The target is an anti-sigma factor antagonist from Fusobacteriota, or possibly one domain of it.

Target sequence: MLEKEIVNNRVIVSIDMDFTIQEARELKREMKIWEAEDIINVVLDMSRVKYIDSSAIGVLVTLLKYTKKQNGSLKLYSVGDDVMRILKLVNLVSFFDITDKLE

Starting nanobody, numbered sequentially along the chain: QVQLQESGGGLVQAGGSLRLSCAASGSTLRGYIAGWYRQAPGKEREQVAGILPTGIALYADSVKGRFTISRDNDTVYLQMNSLKPEDTAVYYCAAVRLDRRTRKIGPLYWGQGTQVTVSS

Modelled complex:
Amino acid sequence: MLEKEIVNNRVIVSIDMDFTIQEARELKREMKIWEAEDIINVVLDMSRVKYIDSSAIGVLVTLLKYTKKQNGSLKLYSVGDDVMRILKLVNLVSFFDITDKLE
Amino acid sequence: QVQLQESGGGLVQAGGSLRLSCAASGSTLRGYIAGWYRQAPGKEREQVAGILPTGIALYADSVKGRFTISRDNDTVYLQMNSLKPEDTAVYYCAAVRLDRRTRKIGPLYWGQGTQVTVSS
């Protein structure tokens, strides 16, 4: 189960070392809950993520579409160099707000 | 230990087509994410397209609908149609291994580049 912190209409989700199909499925389930509770701002804490796969890339695109539809935001916090190289290679970096600072 | 070599670049008139190939040696590309970048003179290197080990493809907006990335076990292709002068650049192949068994992301490999020039 992904660790979550909700304050107002923002959720911070902490992802474990592997961001794979299990994490992607859980995030998809959470999006249904977030829509019902008007949570429109999502931060993914990726500081511990060492590995991602196709499922993770797919759900990142889905999250981006969700937050845009809701007029909210998606931030990727503390993305490591290896994961950054993957996002660059699949042409996703320019679509995400990638930051090392949370407000 | 993968070496990447691009081919298929050249001079083409606007509206024309080119097909780039990126051949791997030393190893296959099975299990790799691969992609194409390009760099025009005086500009930053930019992503063009990427392809997952599963074959799922993603594209930069500037080439979507005109370019198609594809792959087999040891070669990555970029079919470029409806070429425009702004597509003129050196095109680079890149690949990185996703190792499912060890849960590790390998190093990023680059080819040496192939020149594509689109005349008006």
């Amino acid at each position: 189960m992904l660790e979550k912190e909700i304050v107002n209409n923002r959720v911070i989700v902490s992802i474990d070392m592997d961001f794979t199909i299990q994490e992607a499925r859980e995030l998809k389930r959470e999006m249904k809950i977030w829509e019902a509770e008007d949570i429109i701002n999502v931060v993914l804490d990726m500081s511990r993520v060492k590995y991602i796969d196709s499922s993770a890339i797919g759900v990142l695109v889905t999250l981006l579409k969700y937050t845009k539809k809701q007029n909210g935001s998606l931030k990727l916090y503390s993305v490591g160099d290896d994961v950054m190289r993957i996002l660059k290679l699949v042409n996703l970096v320019s679509f995400f707000d990638i930051t090392d600072k949370l407000e | 230990q993968v070496q990447l070599q691009e081919s298929g670049g050249g001079l083409v008139q606007a509206g024309g087509s080119l097909r780039l190939s990126c051949a791997a040696s030393g190893s296959t590309l099975r299990g790799y994410i691969a992609g194409w970048y390009r760099q025009a003179p005086g500009k930053e290197r930019e992503q063009v397209a990427g392809i997952l080990p599963t074959g799922i493809a993603l594209y930069a907006d500037s080439v979507k609908g005109r370019f198609t990335i594809s792959r087999d076990n040891d070669t990555v292709y970029l079919q470029m149609n409806s070429l425009k002068p702004e597509d003129t650049a050196v095109y680079y192949c890149a690949a990185v291994r996703l190792d499912r068994r060890t849960r590790k992301i390998g190093p990023l490999y680059w080819g040496q580049g192939t020149q594509v020039t689109v005349s008006s």

Every structure and every change in binding described here comes from prediction, not from measurement.

The first mutant carries two substitutions, L to R at position 52 and R to T at position 103, and it underperforms the starting nanobody in silico. In the parent sequence, L52 of CDR2 rests against the target's S54, while R103 of CDR3 lies along the target's Y51 and forms a salt bridge with D18. Threonine cannot supply that positive charge, and arginine adds bulk and charge at position 52. Either could be responsible, and the mutant has no reliable modelled pose to examine.

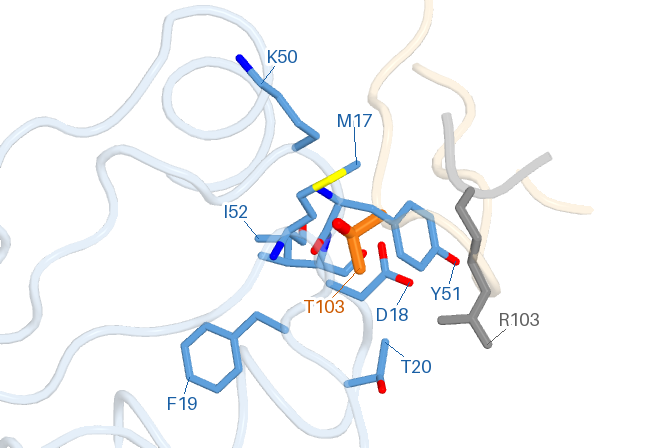
R to T at position 103, overlaid on the parent's pose near target D18 and Y51, with the old side chain gray, the new one orange and target residues blue. Only one of the repeated predictions is pictured each time, with dashes for its possible hydrogen bonds; the text counts only contacts that most of the models share.

Changing G to Y at position 50, in CDR2, leaves predicted binding about the same. Glycine only grazes the target's L89 and V90, whereas tyrosine reaches L92 and F95 and hydrogen bonds to N91. The nanobody shifts, however: its R103 trades the salt bridge with target D18 for one with D53, and its I105 leaves target I86. Gains and losses plausibly cancel, so the parent sequence is kept.

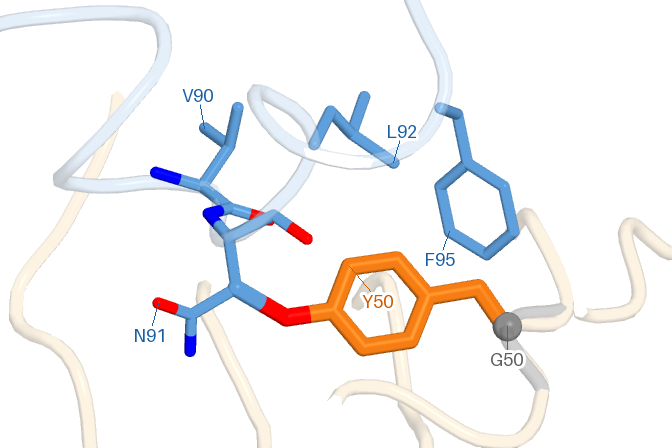
G to Y at position 50 near target N91, L92 and F95, with the parent overlaid on the mutant's pose.

With G to A at position 106, the mutant performs much like the parent sequence in silico. The backbone of this CDR3 glycine hydrogen bonds to the target's R85, while alanine makes no consistent contact. That bond appears dispensable.

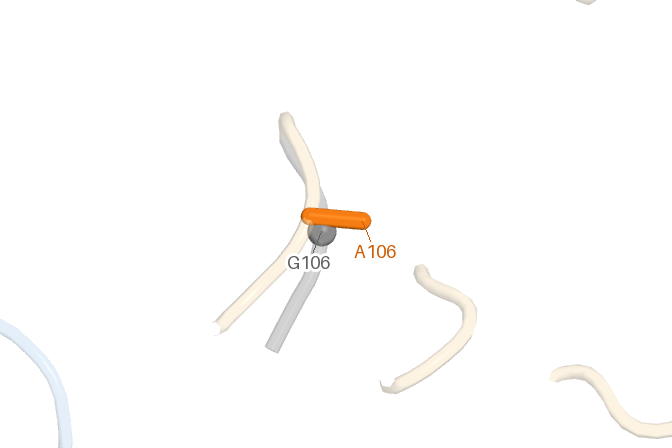
G to A at position 106, with the parent overlaid on the mutant's pose and no target residue near enough to draw.

The mutant with V to W at position 96 is expected to be a weaker binder. This CDR3 valine sits against the target's hydrophobic I86 and L89. Tryptophan is also hydrophobic but far larger, so crowding is a likely explanation, although the mutant cannot be placed on the target with confidence.

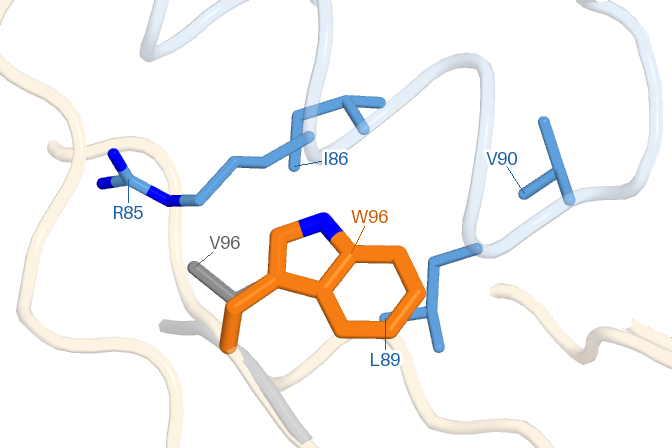
V to W at position 96, overlaid on the parent's pose near target I86 and L89.

Pairing R to S at position 100 with K to Y at position 104 makes no real difference to predicted binding. Both original CDR3 residues only brush the target's Y51. The new serine contacts target D53, and the tyrosine finds no lasting partner. Neither substitution is carried into the next mutant.

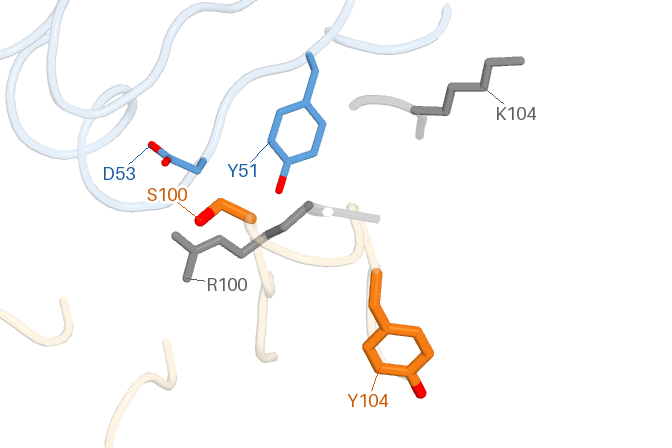
R to S at position 100 and K to Y at position 104, with target Y51 and D53.

In CDR1, I to L at position 33 together with A to G at position 34 gives a mutant on a par with the parent sequence in silico. Isoleucine contacts the target's I86 and L89, and leucine contacts I86 and V90, exchanging one hydrophobic neighbour for another. Position 34 stays at the fringe of target L89 with either residue.

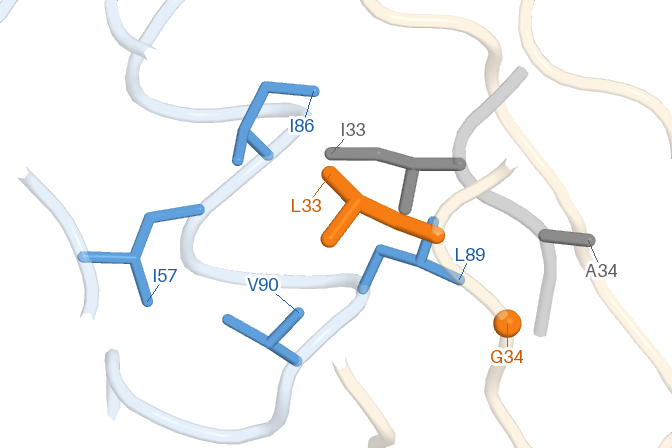
I to L at position 33 and A to G at position 34, with target I86, L89 and V90.

The next mutant combines T to I at position 54 with I to K at position 105, and it underperforms in silico. The binder's T54, in CDR2, hardly reaches the target's S54, but its I105 nestles among target Y51, D82, V83 and I86. A charged lysine may suit that largely nonpolar pocket poorly. With two substitutions and no dependable pose, this remains a guess.

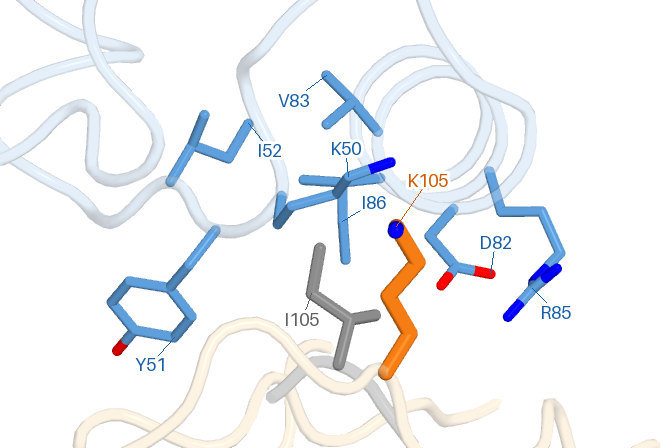
I to K at position 105, overlaid on the parent's pose near target Y51, D82, V83 and I86.

Substituting D to L at position 99, in CDR3, has little effect on predicted binding. Both residues skim the target's Y51. The neighbouring binder residue R100 now leans on Y51 and forms a salt bridge with target D53, but these additions bring no clear benefit.

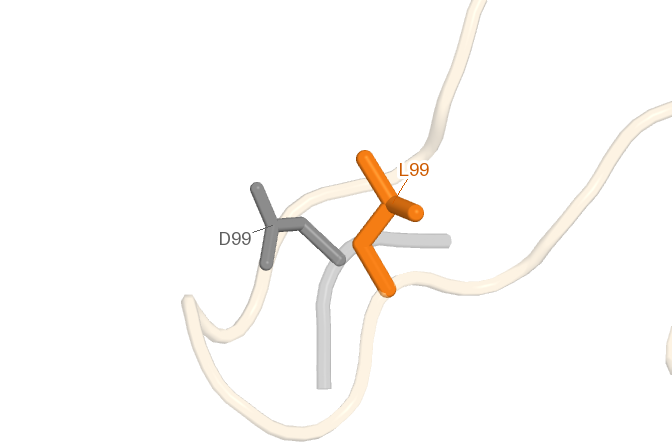
D to L at position 99, with no target residue near enough to draw.

With I to V at position 105, the mutant is expected to bind about as well as the parent sequence. Valine keeps the branched, nonpolar character that isoleucine presents to the target's Y51, V83 and I86, with one carbon fewer. Its pose is uncertain, so it is unclear whether those contacts survive.

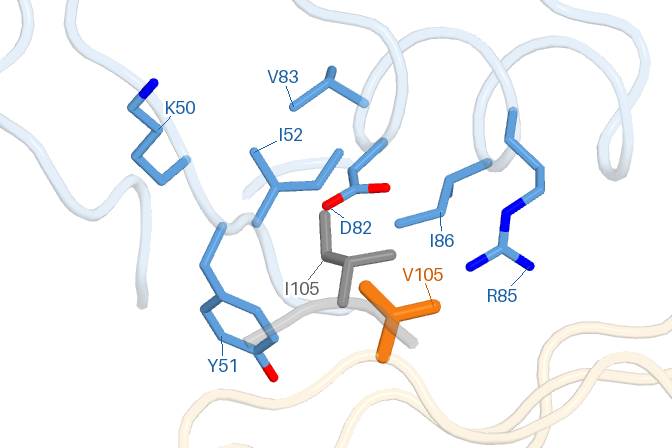
I to V at position 105, with target Y51, D82, V83 and I86.

Two substitutions, G to F at position 50 and P to A at position 107, also leave the mutant level with the parent sequence in silico. The glycine has only marginal contact with the target's L89 and V90, as does the CDR3 proline with R85. No trustworthy pose emerges, but neither aromatic residue tried at position 50 has brought a predicted gain.

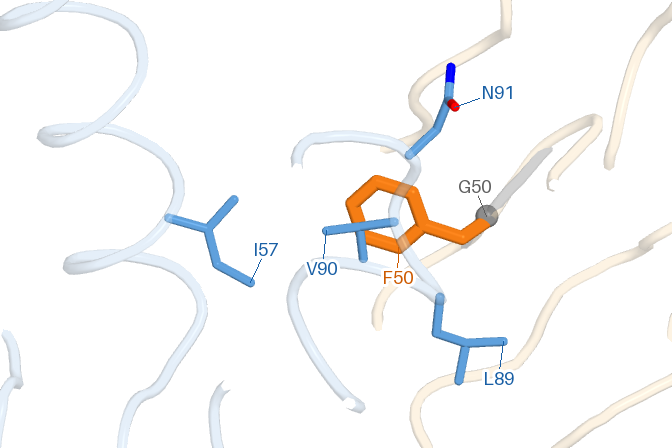
G to F at position 50, overlaid on the parent's pose near target L89, V90 and N91.

Changing I to Y at position 105 yields no clear shift in predicted binding. The ring is considerably larger than the isoleucine that sits between the target's Y51 and I86, and its placement is unresolved. Since valine fares similarly, this position seems not to demand one exact size.

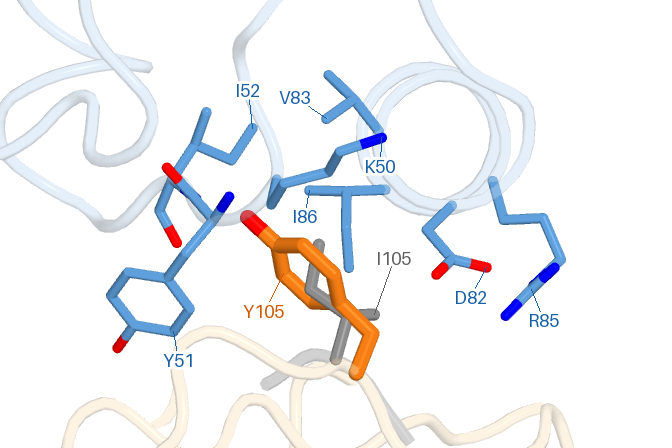
I to Y at position 105, overlaid on the parent's pose near target Y51, D82, V83 and I86.

A weaker binder is expected from Y to W at position 59 combined with I to L at position 105. In the parent sequence, Y59 of CDR2 hydrogen bonds to the target's N91 through its backbone, which tryptophan could in principle also do. The tolerance of position 105 for valine and tyrosine casts some suspicion on the tryptophan, but neither substitution is tested alone, and no reliable pose explains the loss.

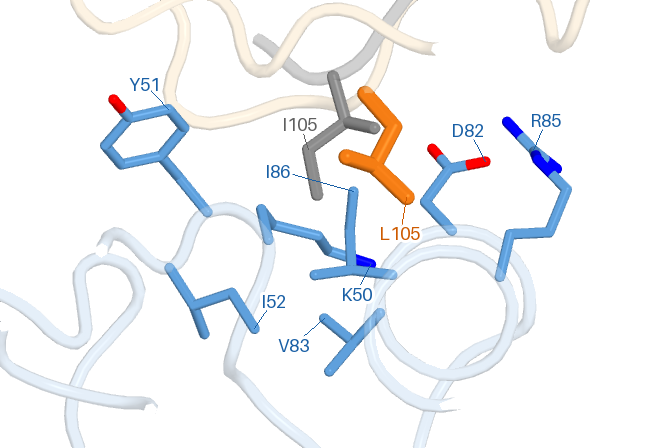
I to L at position 105, overlaid on the parent's pose near target Y51, V83 and I86.

The mutant with L to Y at position 58 and D to S at position 99 outperforms the parent sequence by a wide margin in silico. Leucine in CDR2 touches the target's V90 and L92. Tyrosine keeps the contact with L92, extends to F95 and hydrogen bonds to the backbone of V90, a good match for a ring tipped with a hydroxyl. In CDR3, where aspartate scarcely meets target Y51, serine forms a backbone hydrogen bond with it. The pose also moves, bringing binder I33 and P53 against target S54 and binder I56 against G58. The credit cannot be divided between the substitutions here, and both enter the new parent sequence.

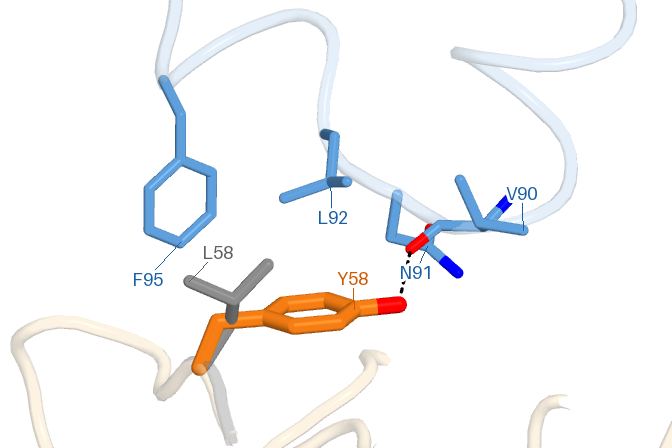
L to Y at position 58 near target V90, L92 and F95, with the parent overlaid on the mutant's pose.

From this parent, Y to N at position 58 gives what is expected to be a much weaker binder. Asparagine still touches the target's L92 and hydrogen bonds to the backbone of N91, but the contact with F95 and the bond to V90 are gone. The nanobody shifts, with I33 and P53 leaving target S54 and the framework residue Y37 losing its bond to N91. Because S99 is retained, this mutant shows that the tyrosine matters, probably through its reach and its nonpolar surface.

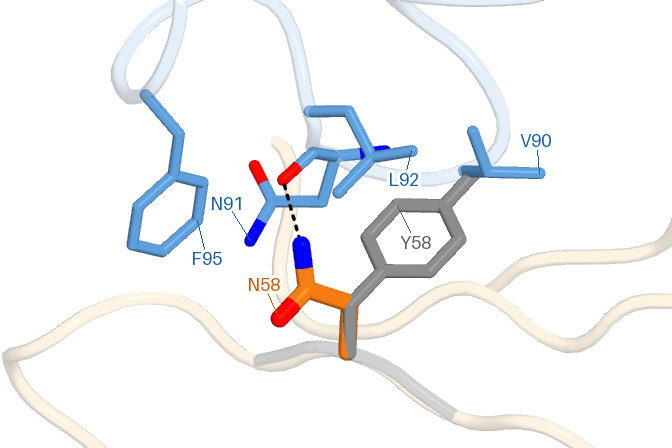
Y to N at position 58 near target V90, N91, L92 and F95, with the parent overlaid on the mutant's pose.

With R to S at position 100, now on its own, the mutant is expected to be a stronger binder. In the current pose arginine lies against the target's T20 and I21. Serine instead hydrogen bonds to target D53, and the framework residue Q47 gains a hydrogen bond to target N91. A short hydroxyl side chain may fit beside D53 more readily than a long, flexible one. The same substitution gave no gain earlier, when it came with tyrosine at position 104 and a different parent, so context seems to matter. S100 joins the parent sequence.

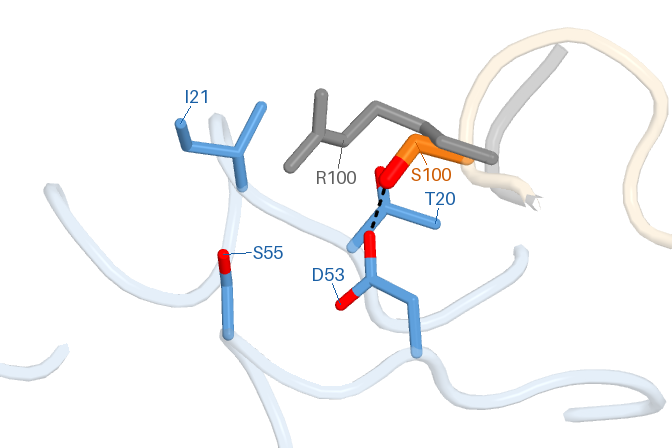
R to S at position 100, with target T20, I21, D53 and S55.

Changing I to P at position 33 makes the mutant underperform severely in silico. Isoleucine spans the target's S54 and V90, whereas proline contacts I86 in a shifted pose. The binder's Y37 and Q47 exchange their hydrogen bonds to target N91 for bonds to the backbone of K88, and its I56 loses V61. Proline has less reach and constrains the backbone, either of which could unsettle CDR1. Leucine, tolerated in the earlier parent, has neither drawback.

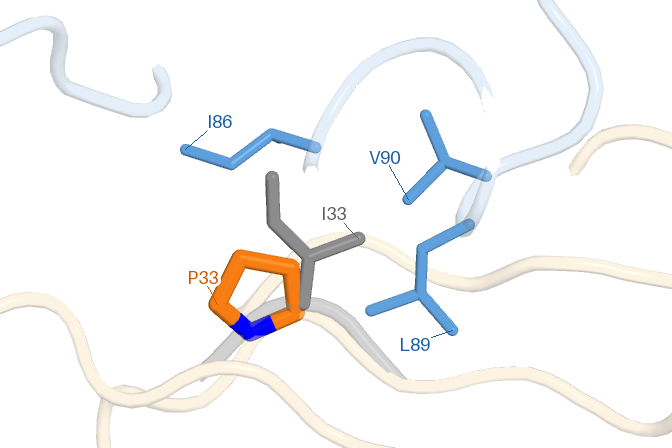
I to P at position 33 near target I86, L89 and V90, with the parent overlaid on the mutant's pose.

Combining Y to S at position 58 with S to H at position 99 is expected to produce a far weaker binder. Serine at position 58 still hydrogen bonds to the backbone of target V90 but reaches neither L92 nor F95. Histidine loses the backbone bond to target Y51, and the pose shifts, taking binder I33 away from S54. Both substitutions may contribute, but the result agrees with the asparagine mutant in suggesting that a hydrogen bond at position 58 cannot replace the ring.

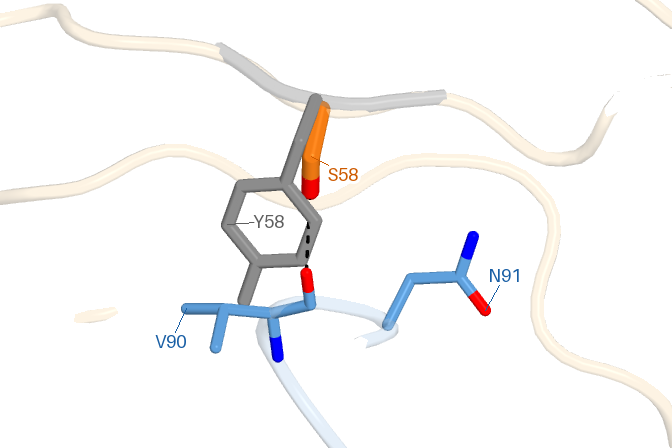
Y to S at position 58 near target V90 and N91, with the parent overlaid on the mutant's pose.

The mutant with L to V at position 98 falls far behind the parent sequence in silico. This CDR3 leucine lies against the target's D53 and I86. Valine is shorter and branches closer to the backbone, so it may fail to span the two, although there is no dependable pose to confirm this.

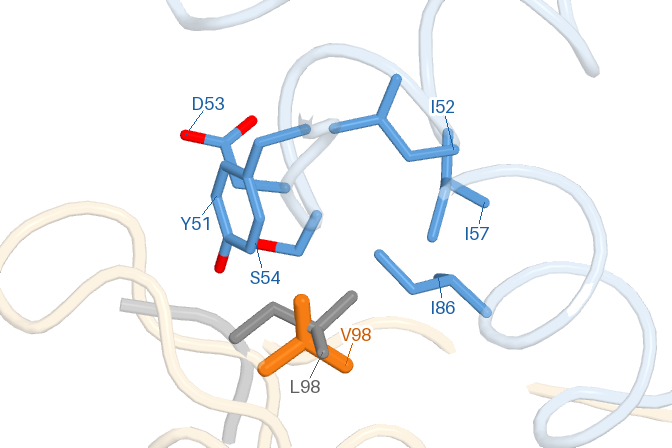
L to V at position 98, with target Y51, D53, S54 and I86.

The best design overall carries L to Y at position 58, D to S at position 99 and R to S at position 100. It is expected to be a much stronger binder than the starting nanobody, and its interface is modelled with confidence.

Final sequence: QVQLQESGGGLVQAGGSLRLSCAASGSTLRGYIAGWYRQAPGKEREQVAGILPTGIAYYADSVKGRFTISRDNDTVYLQMNSLKPEDTAVYYCAAVRLSSRTRKIGPLYWGQGTQVTVSS

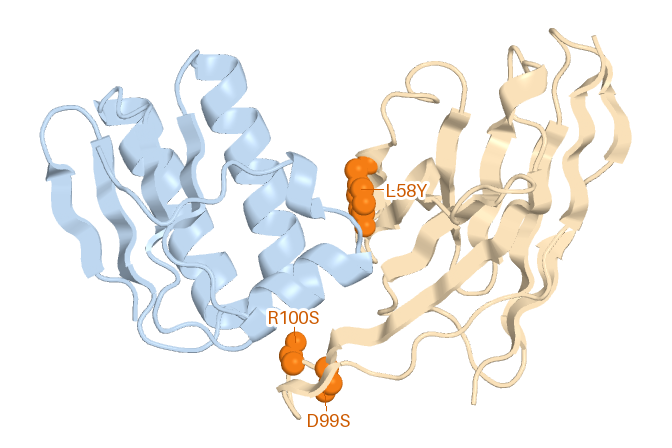
The whole final complex, with the target pale blue, the binder pale orange and the side chains that differ from the start as orange spheres.

Against this target, the predictions favor tyrosine at binder position 58, where it covers the target's L92 and F95 and hydrogen bonds to the backbone of V90. They also favor medium-sized aliphatic residues on the neighbouring surface: binder I33 against target S54 and V90, V96 against L89, and L98 against D53 and I86. Position 105, also on target I86, appeared more forgiving of size in the starting nanobody.

Polar contacts border this hydrophobic centre. On one side, the preferred design has a small hydroxyl at binder position 100 bonding to target D53, backbone bonds from S99 and K104 to target Y51, and a salt bridge from R103 to target D18, although only position 100 is shown to help on its own. On the other, the framework residues Y37 and Q47 hydrogen bond to target N91. The predictions argue against small polar residues at position 58, proline at 33, tryptophan at 96 and shortening the leucine at 98, and they give no reward for added contacts that come at the expense of existing ones.